Scientist: The target is RuBisCO chaperone RbcX from Cyanophyceae, possibly just one domain of it.
Target sequence: MYPKQVAAETAKVLQSYLTYQAIKTIIAQLAETNPPMALWLTEYSSGNKVQDGEAYLQGLMLEHKDLVIRILEVRENLAEQVLDFLPEMVRQNLQQSGLHNRRQLLERLTRSLPPDSDTPNSNIS
Starting binder sequence, the first parent: MSEEEKEELRKMMIIFYLMIAEILLEFLVDMQPEDSPFYKKAKKLKKEADELIEEIEEELEEQ

A model of the two together, with the target as the first chain:
């Protein structure tokens, strides 16, 4: 698999995961306020439907637009939380990886930026 | 030549965004039970990201 494909698939998996977490939150809320709807949504969400969050939402939109709106609002909140923690996750990964190559590569990347010693881009004829 | 050094910088940038992807995938793997619909997908993608990072790191070392 190519690097760009890995990045794209990661984004899709993350988005579907956040949709799944949002659906669970809405089902829990409905269990308190509208138990028949909670049961319906649980049955609608059965099996592998939640693995593709966008297809799940498109199907749900046909019958319950208001639920889709609530799910998307919760998902946005969850996404903001992930983005808030991302810098700390990077810091912890660099400290705990045990793979010194990643630290060395990041050091080389910062040294390879334009102010370093020999400039590889010099157009010496 | 600037082309070879541009290619080296491009590989370093690829490693960086693959590291971000790997970190997010490890988060997904660690926060879920193994029977979650996302565990196997995240674990497989994480393995692929890790293998690509190692492969590119080795290419940079051999130059």
């Amino acid at each position: 698999m190519y690097p760009k494909q890995v990045a794209a698939e990661t984004a899709k998996v993350l988005q579907s995961y956040l949709t799944y977490q949002a659906i669970k939150t809405i089902i829990a809320q409905l269990a308190e306020t509208n138990p028949p709807m909670a049961l319906w949504l649980t049955e609608y969400s059965s099996g592998n439907k939640v693995q593709d969050g966008e297809a799940y939402l498109q199907g749900l939109m046909l019958e319950h637009k208001d639920l889709v709106i609530r799910i998307l609002e919760v998902r946005e909140n969850l996404a903001e939380q992930v983005l808030d923690f991302l810098p700390e996750m990077v810091r912890q990964n660099l400290q705990q990886s045990g793979l010194h190559n990643r630290r060395q590569l990041l050091e080389r990347l910062t040294r390879s930026l334009p102010p370093d010693s020999d400039t590889p881009n010099s157009n010496i004829s | 030549m600037s082309e070879e050094e541009k290619e080296e910088l491009r590989k370093m940038m690829i490693i960086f965004y693959l590291m971000i992807a790997e970190i997010l995938l490890e988060f997904l793997v660690d926060m879920q039970p193994e029977d979650s619909p996302f565990y196997k997908k995240a674990k497989k993608l994480k393995k692929e990201a890790d293998e690509l990072i190692e492969e590119i790191e080795e290419e940079l070392e051999e130059q």
The structures and the binding verdicts we discuss are all computed from modelled interfaces, not measured.

Imagine a version of this binder that differs from the parent only by E22R/I23A/L28I, all on helix 1. How would its affinity for the target compare?

Colleague: Higher affinity than the parent, by prediction, so this mutant becomes the new parent. E22 only grazes the target's N93, while R22 hydrogen-bonds to it, despite a like charge nearby on the target's R102. A23 still touches the target's M89, V90 and N93, and I28 still packs against its V13, L14 and Y17. The new hydrogen bond may help, but the three mutations come together, so none can take the credit.

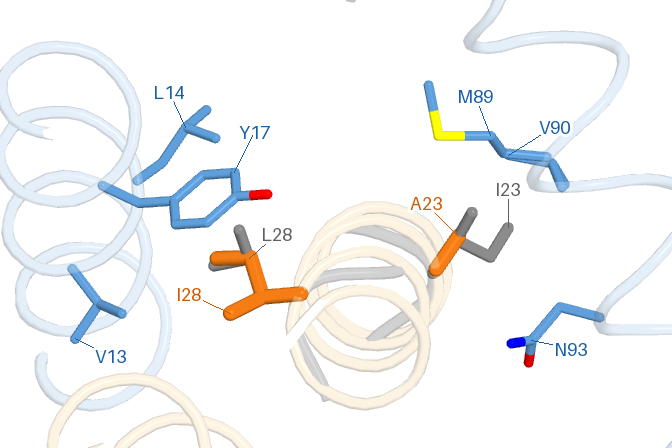
Close-up of I23A and L28I, with old side chains gray, new ones orange, and the target's V13, L14, Y17, M89, V90 and N93 blue. Only one of the repeated predictions is pictured each time, with dashes for its possible hydrogen bonds; the text counts only contacts that most of the models share.

Scientist: Would L24D/L52I/L60R likely compromise the hold of the binder on the target? L24 is on helix 1, the other two on helix 2.

Colleague: Yes, likely compromising it, and by a large margin; the parent stays. In the parent, L24 sits against the target's L14 and L86, L52 rests on P3, and L60 is only near L105. The model doesn't settle how the mutant docks, so its new contacts can't be read. A plausible reason is the negative charge that L24D puts among greasy leucines, though no variant isolates it.

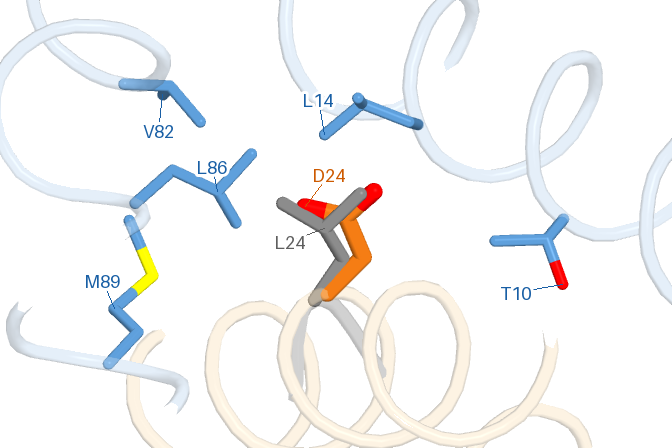
L24D laid onto the parent's pose, with the target's T10, L14, V82, L86 and M89.

Scientist: Can you tell me whether binding gets worse or better with L24K/L25M on helix 1 and F38A on helix 2?

Colleague: Worse, most likely, and far worse; the parent is unchanged. L24 loses its greasy side chain for a positively charged one, L25 normally lies on the target's T10, and F38 covers S16, Y17 and Y20. Again the docking is unsettled. Charge at 24 and the lost ring at 38 are both reasonable suspects, and the mutant can't separate them.

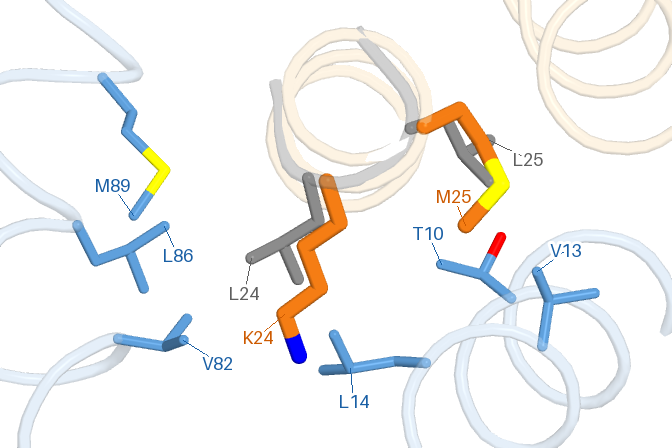
L24K and L25M laid onto the parent's pose, with the target's T10, V13, L14, V82, L86 and M89.

Scientist: Tag the F16M/L45M/L52V mutant: better, worse or tie? F16 is on helix 1, L45 and L52 on helix 2.

Colleague: Worse, by a large predicted margin, so the parent stays. M16 keeps the target's L109 but loses L106. M45 keeps E9 and swaps V13 for V6, while V52 still packs on P3. Losing the aromatic ring at 16 may matter, but these modest contact changes don't account for so large a drop.

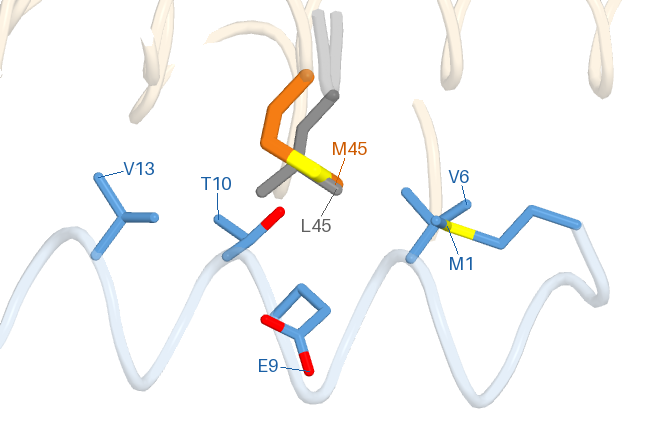
Close-up of L45M, with the target's M1, V6, E9, T10 and V13.

Scientist: Characterise the binding outcome of E5V/E26A/I28V, all on helix 1.

Colleague: Impaired binding, strongly so in the prediction; the parent is kept. E5 has no steady contact to lose, and E26 only brushes the target's N93 and Q96. I28 is the one firmly buried, against V13, L14 and Y17. Valine is smaller than isoleucine and may fill that spot less well, but the mutant's placement is unsettled, so the contacts can't confirm it.

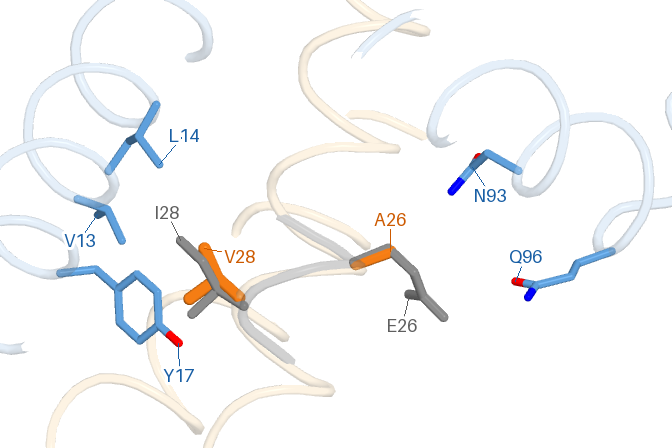
I28V and E26A laid onto the parent's pose, with the target's V13, L14, Y17, N93 and Q96.

Scientist: Imagine a binder that differs from the parent only by E8R/F27Y on helix 1 and E48A on helix 2. How would its affinity compare?

Colleague: Comparable affinity, roughly unchanged, in the prediction; the parent stays. E8 gives up a salt bridge with the target's R108, since arginine carries the same charge as its old partner. A48 only grazes M1 and V6, where E48 packed on M1. Against that, Y27 reaches the target's Y17 and V82 as well as M89, and the binder's M12 gains L105. Gains and losses may simply offset each other.

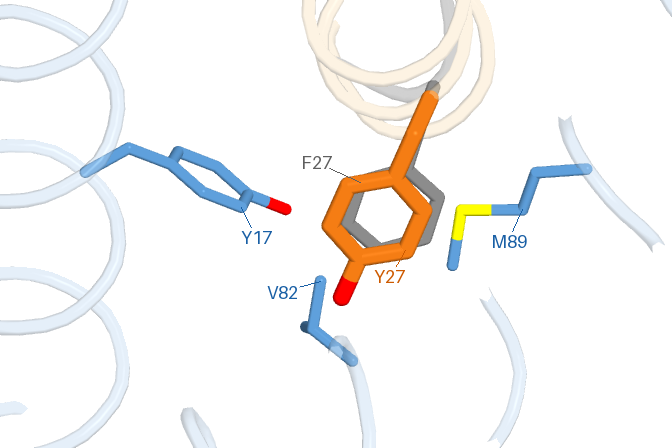
Close-up of F27Y, with the target's Y17, V82 and M89.

Scientist: Would E26Q/Q32S/D50E likely compromise the hold? That's helix 1, the loop and helix 2 in turn.

Colleague: Unlikely; the hold is predicted to stay about the same, and so does the parent. S32 is shorter than glutamine and only brushes the target's Y17. Q26 and E50 lose the faint contacts their predecessors had with N93 and Q96, and with R102. Even R22's hydrogen bond to N93 disappears, as does A23's contact with V90. The contacts don't explain why this costs nothing; perhaps each contributes little.

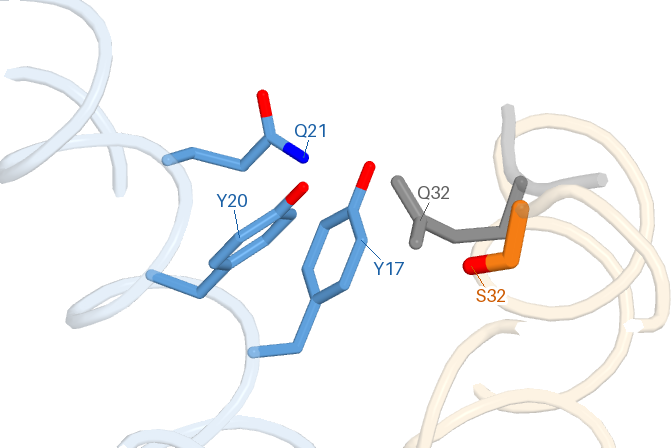
Close-up of Q32S, with the target's Y17, Y20 and Q21.

Scientist: Does binding get worse or better with R22V/E26L on helix 1 and L45W on helix 2?

Colleague: Worse, most likely, and far worse; the parent holds. Valine can't replace R22's side-chain hydrogen bond to the target's N93. E26 had only light contact, and L45 sat against E9 and V13, where tryptophan is much bulkier. Crowding at 45 is one possible cause, but the docking is unsettled and the mutations can't be told apart.

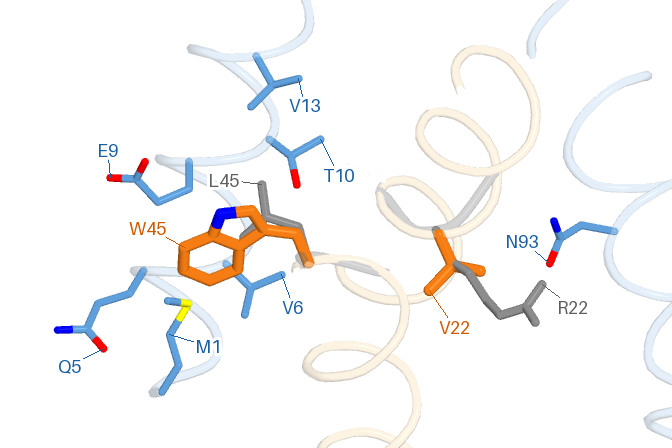
L45W and R22V laid onto the parent's pose, with the target's M1, Q5, V6, E9, T10, V13 and N93.

Scientist: Better, worse or tie for Q32E/P37G/L45Y? Q32 is in the loop, P37 and L45 on helix 2.

Colleague: Better, by prediction, so all three mutations are carried into a new parent. Y45 still packs on the target's E9 and V13, adds M1, and hydrogen-bonds to E9. E32 keeps its packing on the target's Y17 and adds a hydrogen bond there. G37 loses most of P37's contact with Q51, but the binder's F38 picks Q51 up. Tyrosine offers both a ring and a polar group, which may suit a site mixing greasy and charged residues, though the gain belongs to the trio.

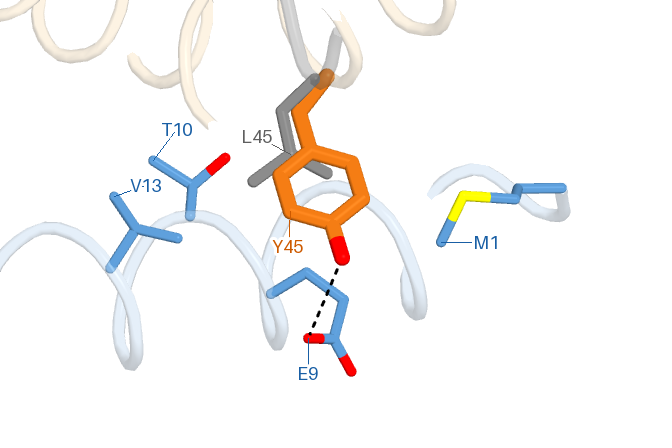
Close-up of L45Y, with the target's M1, E9, T10 and V13.

Scientist: Characterise the outcome of I14D/L25N on helix 1 with E32L in the loop.

Colleague: Impaired binding, with a large predicted loss; the parent stays. D14 still touches the target's P3, and N25 even adds a hydrogen bond to T10. L32 keeps its packing on the target's Y17 but loses the hydrogen bond, and the binder's own Y17 lets go of P3 and A7. A charge at 14, where a greasy side chain met proline, may be part of the trouble.

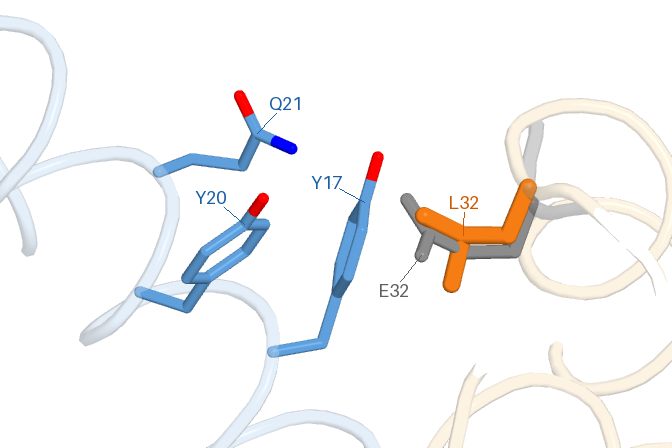
Close-up of E32L, with the target's Y17, Y20 and Q21.

Scientist: How would the affinity of M13V/A21Y/F38T compare with the parent's? The first two are on helix 1, the last on helix 2.

Colleague: Much lower affinity, by prediction, so the parent stays. M13 barely meets the target's L109, and A21 is a small residue against T10, where tyrosine is far larger. F38 packs on S16, Y17, Y20 and Q51, and its backbone hydrogen-bonds to Q51. Added bulk at 21 and the lost ring at 38 could each hurt, but the mutant's docking is unsettled.

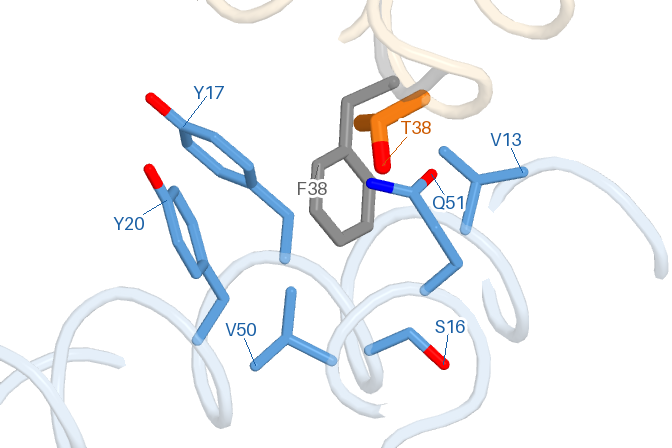
F38T laid onto the parent's pose, with the target's V13, S16, Y17, Y20, V50 and Q51.

Scientist: Would M12L/R22H on helix 1 plus F38Y on helix 2 likely compromise the hold?

Colleague: Yes, likely, and severely; the parent is unchanged. L12 still packs on the target's L105, and H22 keeps the hydrogen bond to N93 while also packing on it. Y38's side chain hydrogen-bonds to S16, including its backbone, but position 38 loses both its packing on Q51 and its backbone hydrogen bond there. That trade at 38 may be a poor one, yet the contacts don't explain such a large fall.

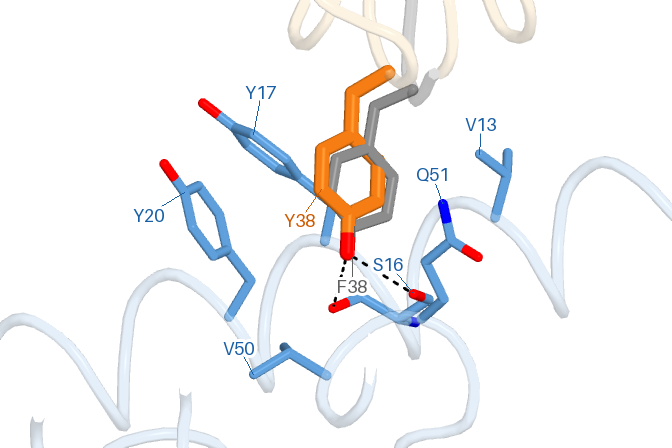
Close-up of F38Y, with the target's V13, S16, Y17, Y20, V50 and Q51.

Scientist: Worse or better with L24A on helix 1 and G37Y/A49T on helix 2?

Colleague: Worse, most likely, by a plain margin; the parent stays. A24 only grazes the target's T10, L14 and L86, which L24 packed against. Y37 and T49 gain packing on Q51 and V6, but elsewhere the binder's Y17 loses P3, F38 loses Q51 and Y45 loses M1. Alanine's small size may leave the spot at 24 underfilled, though the other two mutations could share the blame.

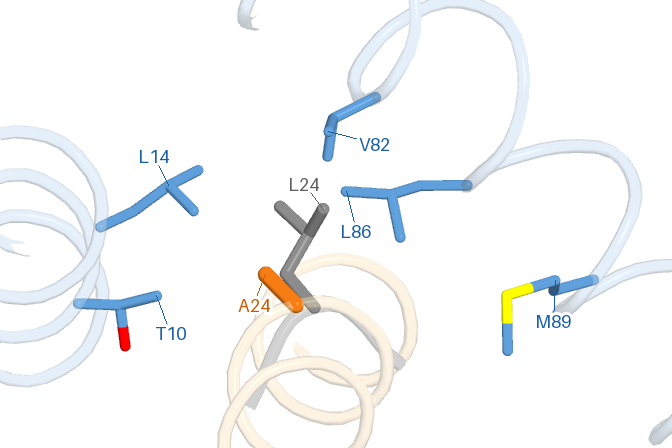
Close-up of L24A, with the target's T10, L14, V82, L86 and M89.

Scientist: Tag R22P/L24I/F27V, all on helix 1.

Colleague: Worse, by a large predicted margin, so the parent holds. P22 loses the hydrogen bond to the target's N93. I24 keeps L24's contacts and adds M89, while V27 keeps M89 but drops the target's Y17. The binder's own Y17 also loses P3 and A7. Proline disrupts helices, which makes R22P a natural suspect, but not a proven one.

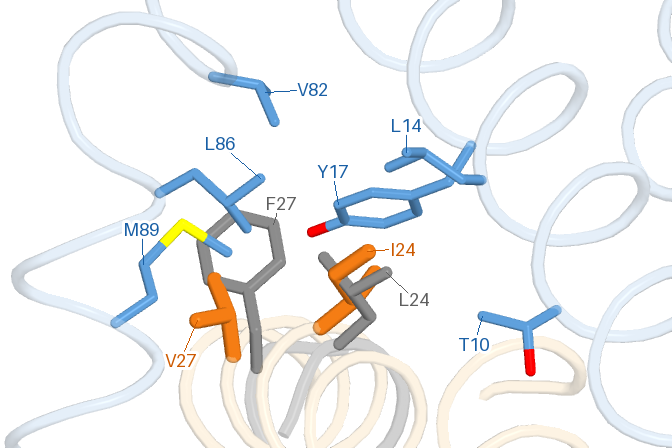
Close-up of L24I and F27V, with the target's T10, L14, Y17, V82, L86 and M89.

Scientist: Characterise F16W on helix 1, E32L in the loop and Y45I on helix 2.

Colleague: Impaired binding, again by a large predicted margin; no change of parent. W16 moves from the target's L109 to V90. L32 and I45 still pack, but neither can make the side-chain hydrogen bond its predecessor made, to the target's Y17 and E9 respectively, and I45 also loses M1. Losing two polar links at once may explain part of the fall.

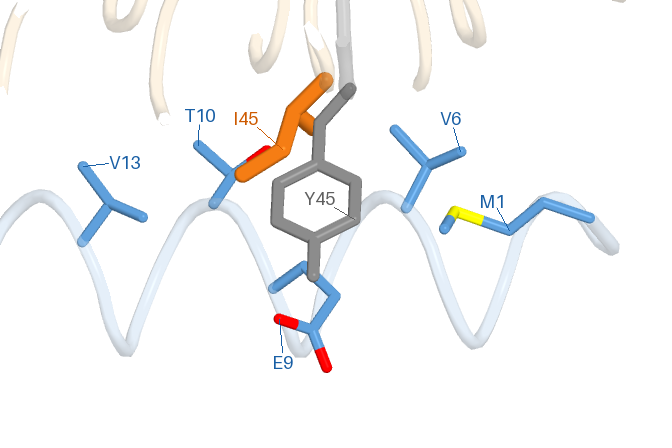
Close-up of Y45I, with the target's M1, V6, E9, T10 and V13.

Scientist: L24A comes back, now with F27I on helix 1 and E54K on helix 2. How would affinity compare?

Colleague: Comparable, roughly unchanged by prediction, and the parent stays. A24 keeps only the target's L86, and I27 keeps M89 but not Y17. Position 54 has no steady contact either way. F16 and M19 gain V90, and M31 gains the target's Y17, which may make up for the losses. So L24A need not be costly in every setting.

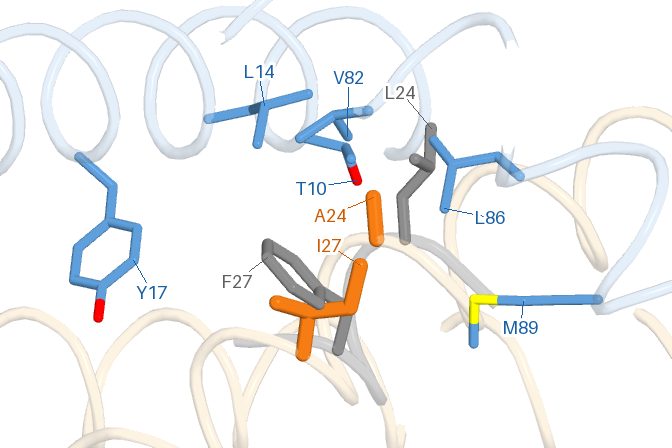
Close-up of L24A and F27I, with the target's T10, L14, Y17, V82, L86 and M89.

Scientist: Would L24E/F27I/I28M, all on helix 1, likely compromise the hold?

Colleague: Yes, likely, and by a wide margin; the parent stays. F27I appears in the previous mutant, which holds level, so suspicion shifts to the other two: a negative charge at 24, and a flexible methionine where I28 packs on the target's V13, L14 and Y17. The docking is unsettled, so that remains an inference.

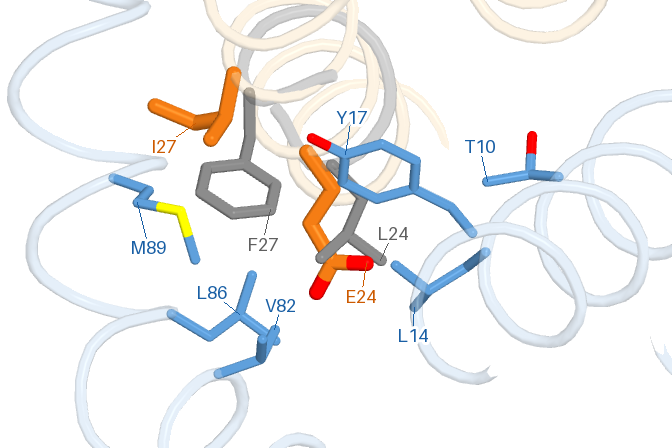
L24E and F27I laid onto the parent's pose, with the target's T10, L14, Y17, V82, L86 and M89.

Scientist: Worse or better with L25I/M31I on helix 1 and F38Y on helix 2?

Colleague: Far worse, most likely, leaving the parent in place. I25 keeps the target's T10 and adds V13, and I31 still barely meets Y17. Y38 again gains hydrogen bonds to S16 and loses both its links to Q51. Other contacts come and go along the interface, and they don't explain the size of the drop.

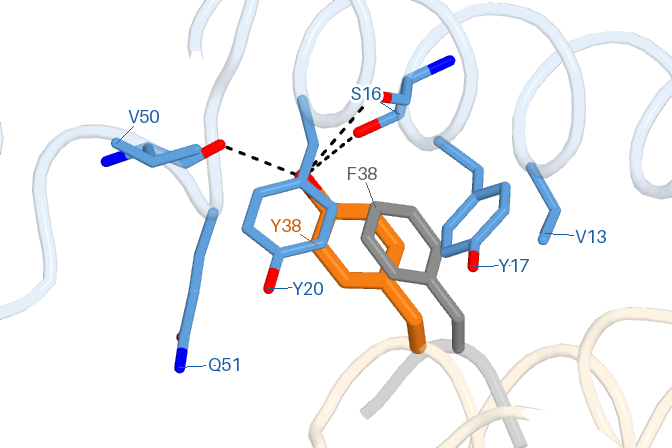
Close-up of F38Y, with the target's V13, S16, Y17, Y20, V50 and Q51.

Scientist: And L24F/L25R on helix 1 with Y45H on helix 2: better, worse or tie?

Colleague: Worse, and far worse in the prediction; the parent stays. L24 packs on the target's T10, L14 and L86, L25 on T10, and Y45 on M1, E9 and V13 with a hydrogen bond to E9. Phenylalanine is bulkier at 24, and arginine brings charge to 25. Either could disturb the fit, but the docking is unsettled.

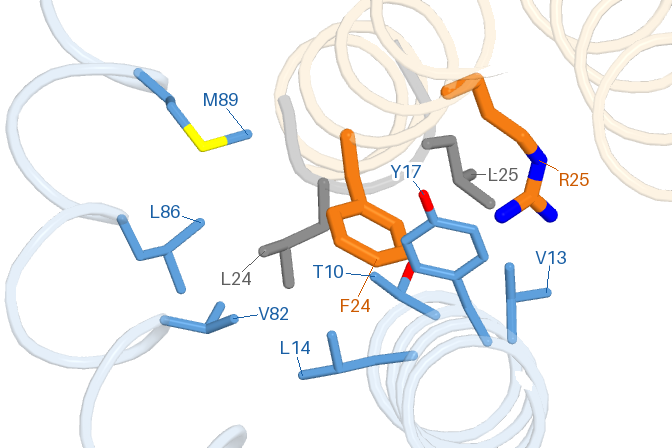
Close-up of L24F and L25R, with the target's T10, V13, L14, Y17, V82, L86 and M89.

Scientist: Which design ends up best?

Colleague: The parent carrying E22R/I23A/L28I and Q32E/P37G/L45Y, predicted to bind far better than the starting design.
Final binder sequence: MSEEEKEELRKMMIIFYLMIARALLEFIVDMEPEDSGFYKKAKKYKKEADELIEEIEEELEEQ

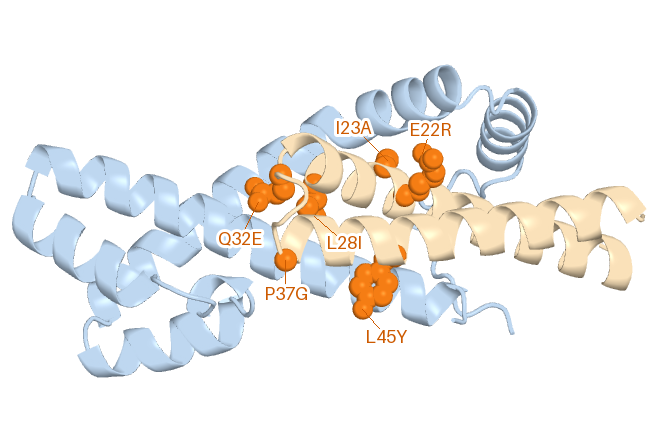
The whole final complex, target pale blue and binder pale orange, with side chains that differ from the start as orange spheres.

Scientist: So what does this target want from a binder?

Colleague: The predictions favor a greasy face on helix 1, backed by a few residues on helix 2. Leucine at 24 suits the target's T10, L14 and L86. Every mutant with a charge there fares far worse, though always in company, while alanine gives one loss and one tie. Leucine at 25 and isoleucine at 28 look worth keeping, since every mutant that changes them from the final design does far worse. Position 27 is more forgiving: tyrosine and isoleucine each appear in a tie.

On helix 2, phenylalanine at 38 is the safest choice, as alanine, threonine and tyrosine all sit in mutants that fall far. At 45, tyrosine is favored for packing plus a hydrogen bond to the target's E9; methionine, tryptophan, isoleucine and histidine all appear in losing sets.

Polar residues suit the edges. Arginine at 22 can reach the target's N93, though one mutant loses that bond without penalty. Glutamate at 32 can bond to the target's Y17, serine is tolerated there, and leucine appears only in losses. Positions 8, 48, 50 and 54 accept the changes tried. What to avoid, as far as these grouped mutations can show, is charge within the greasy face, proline inside helix 1, and swaps at 38.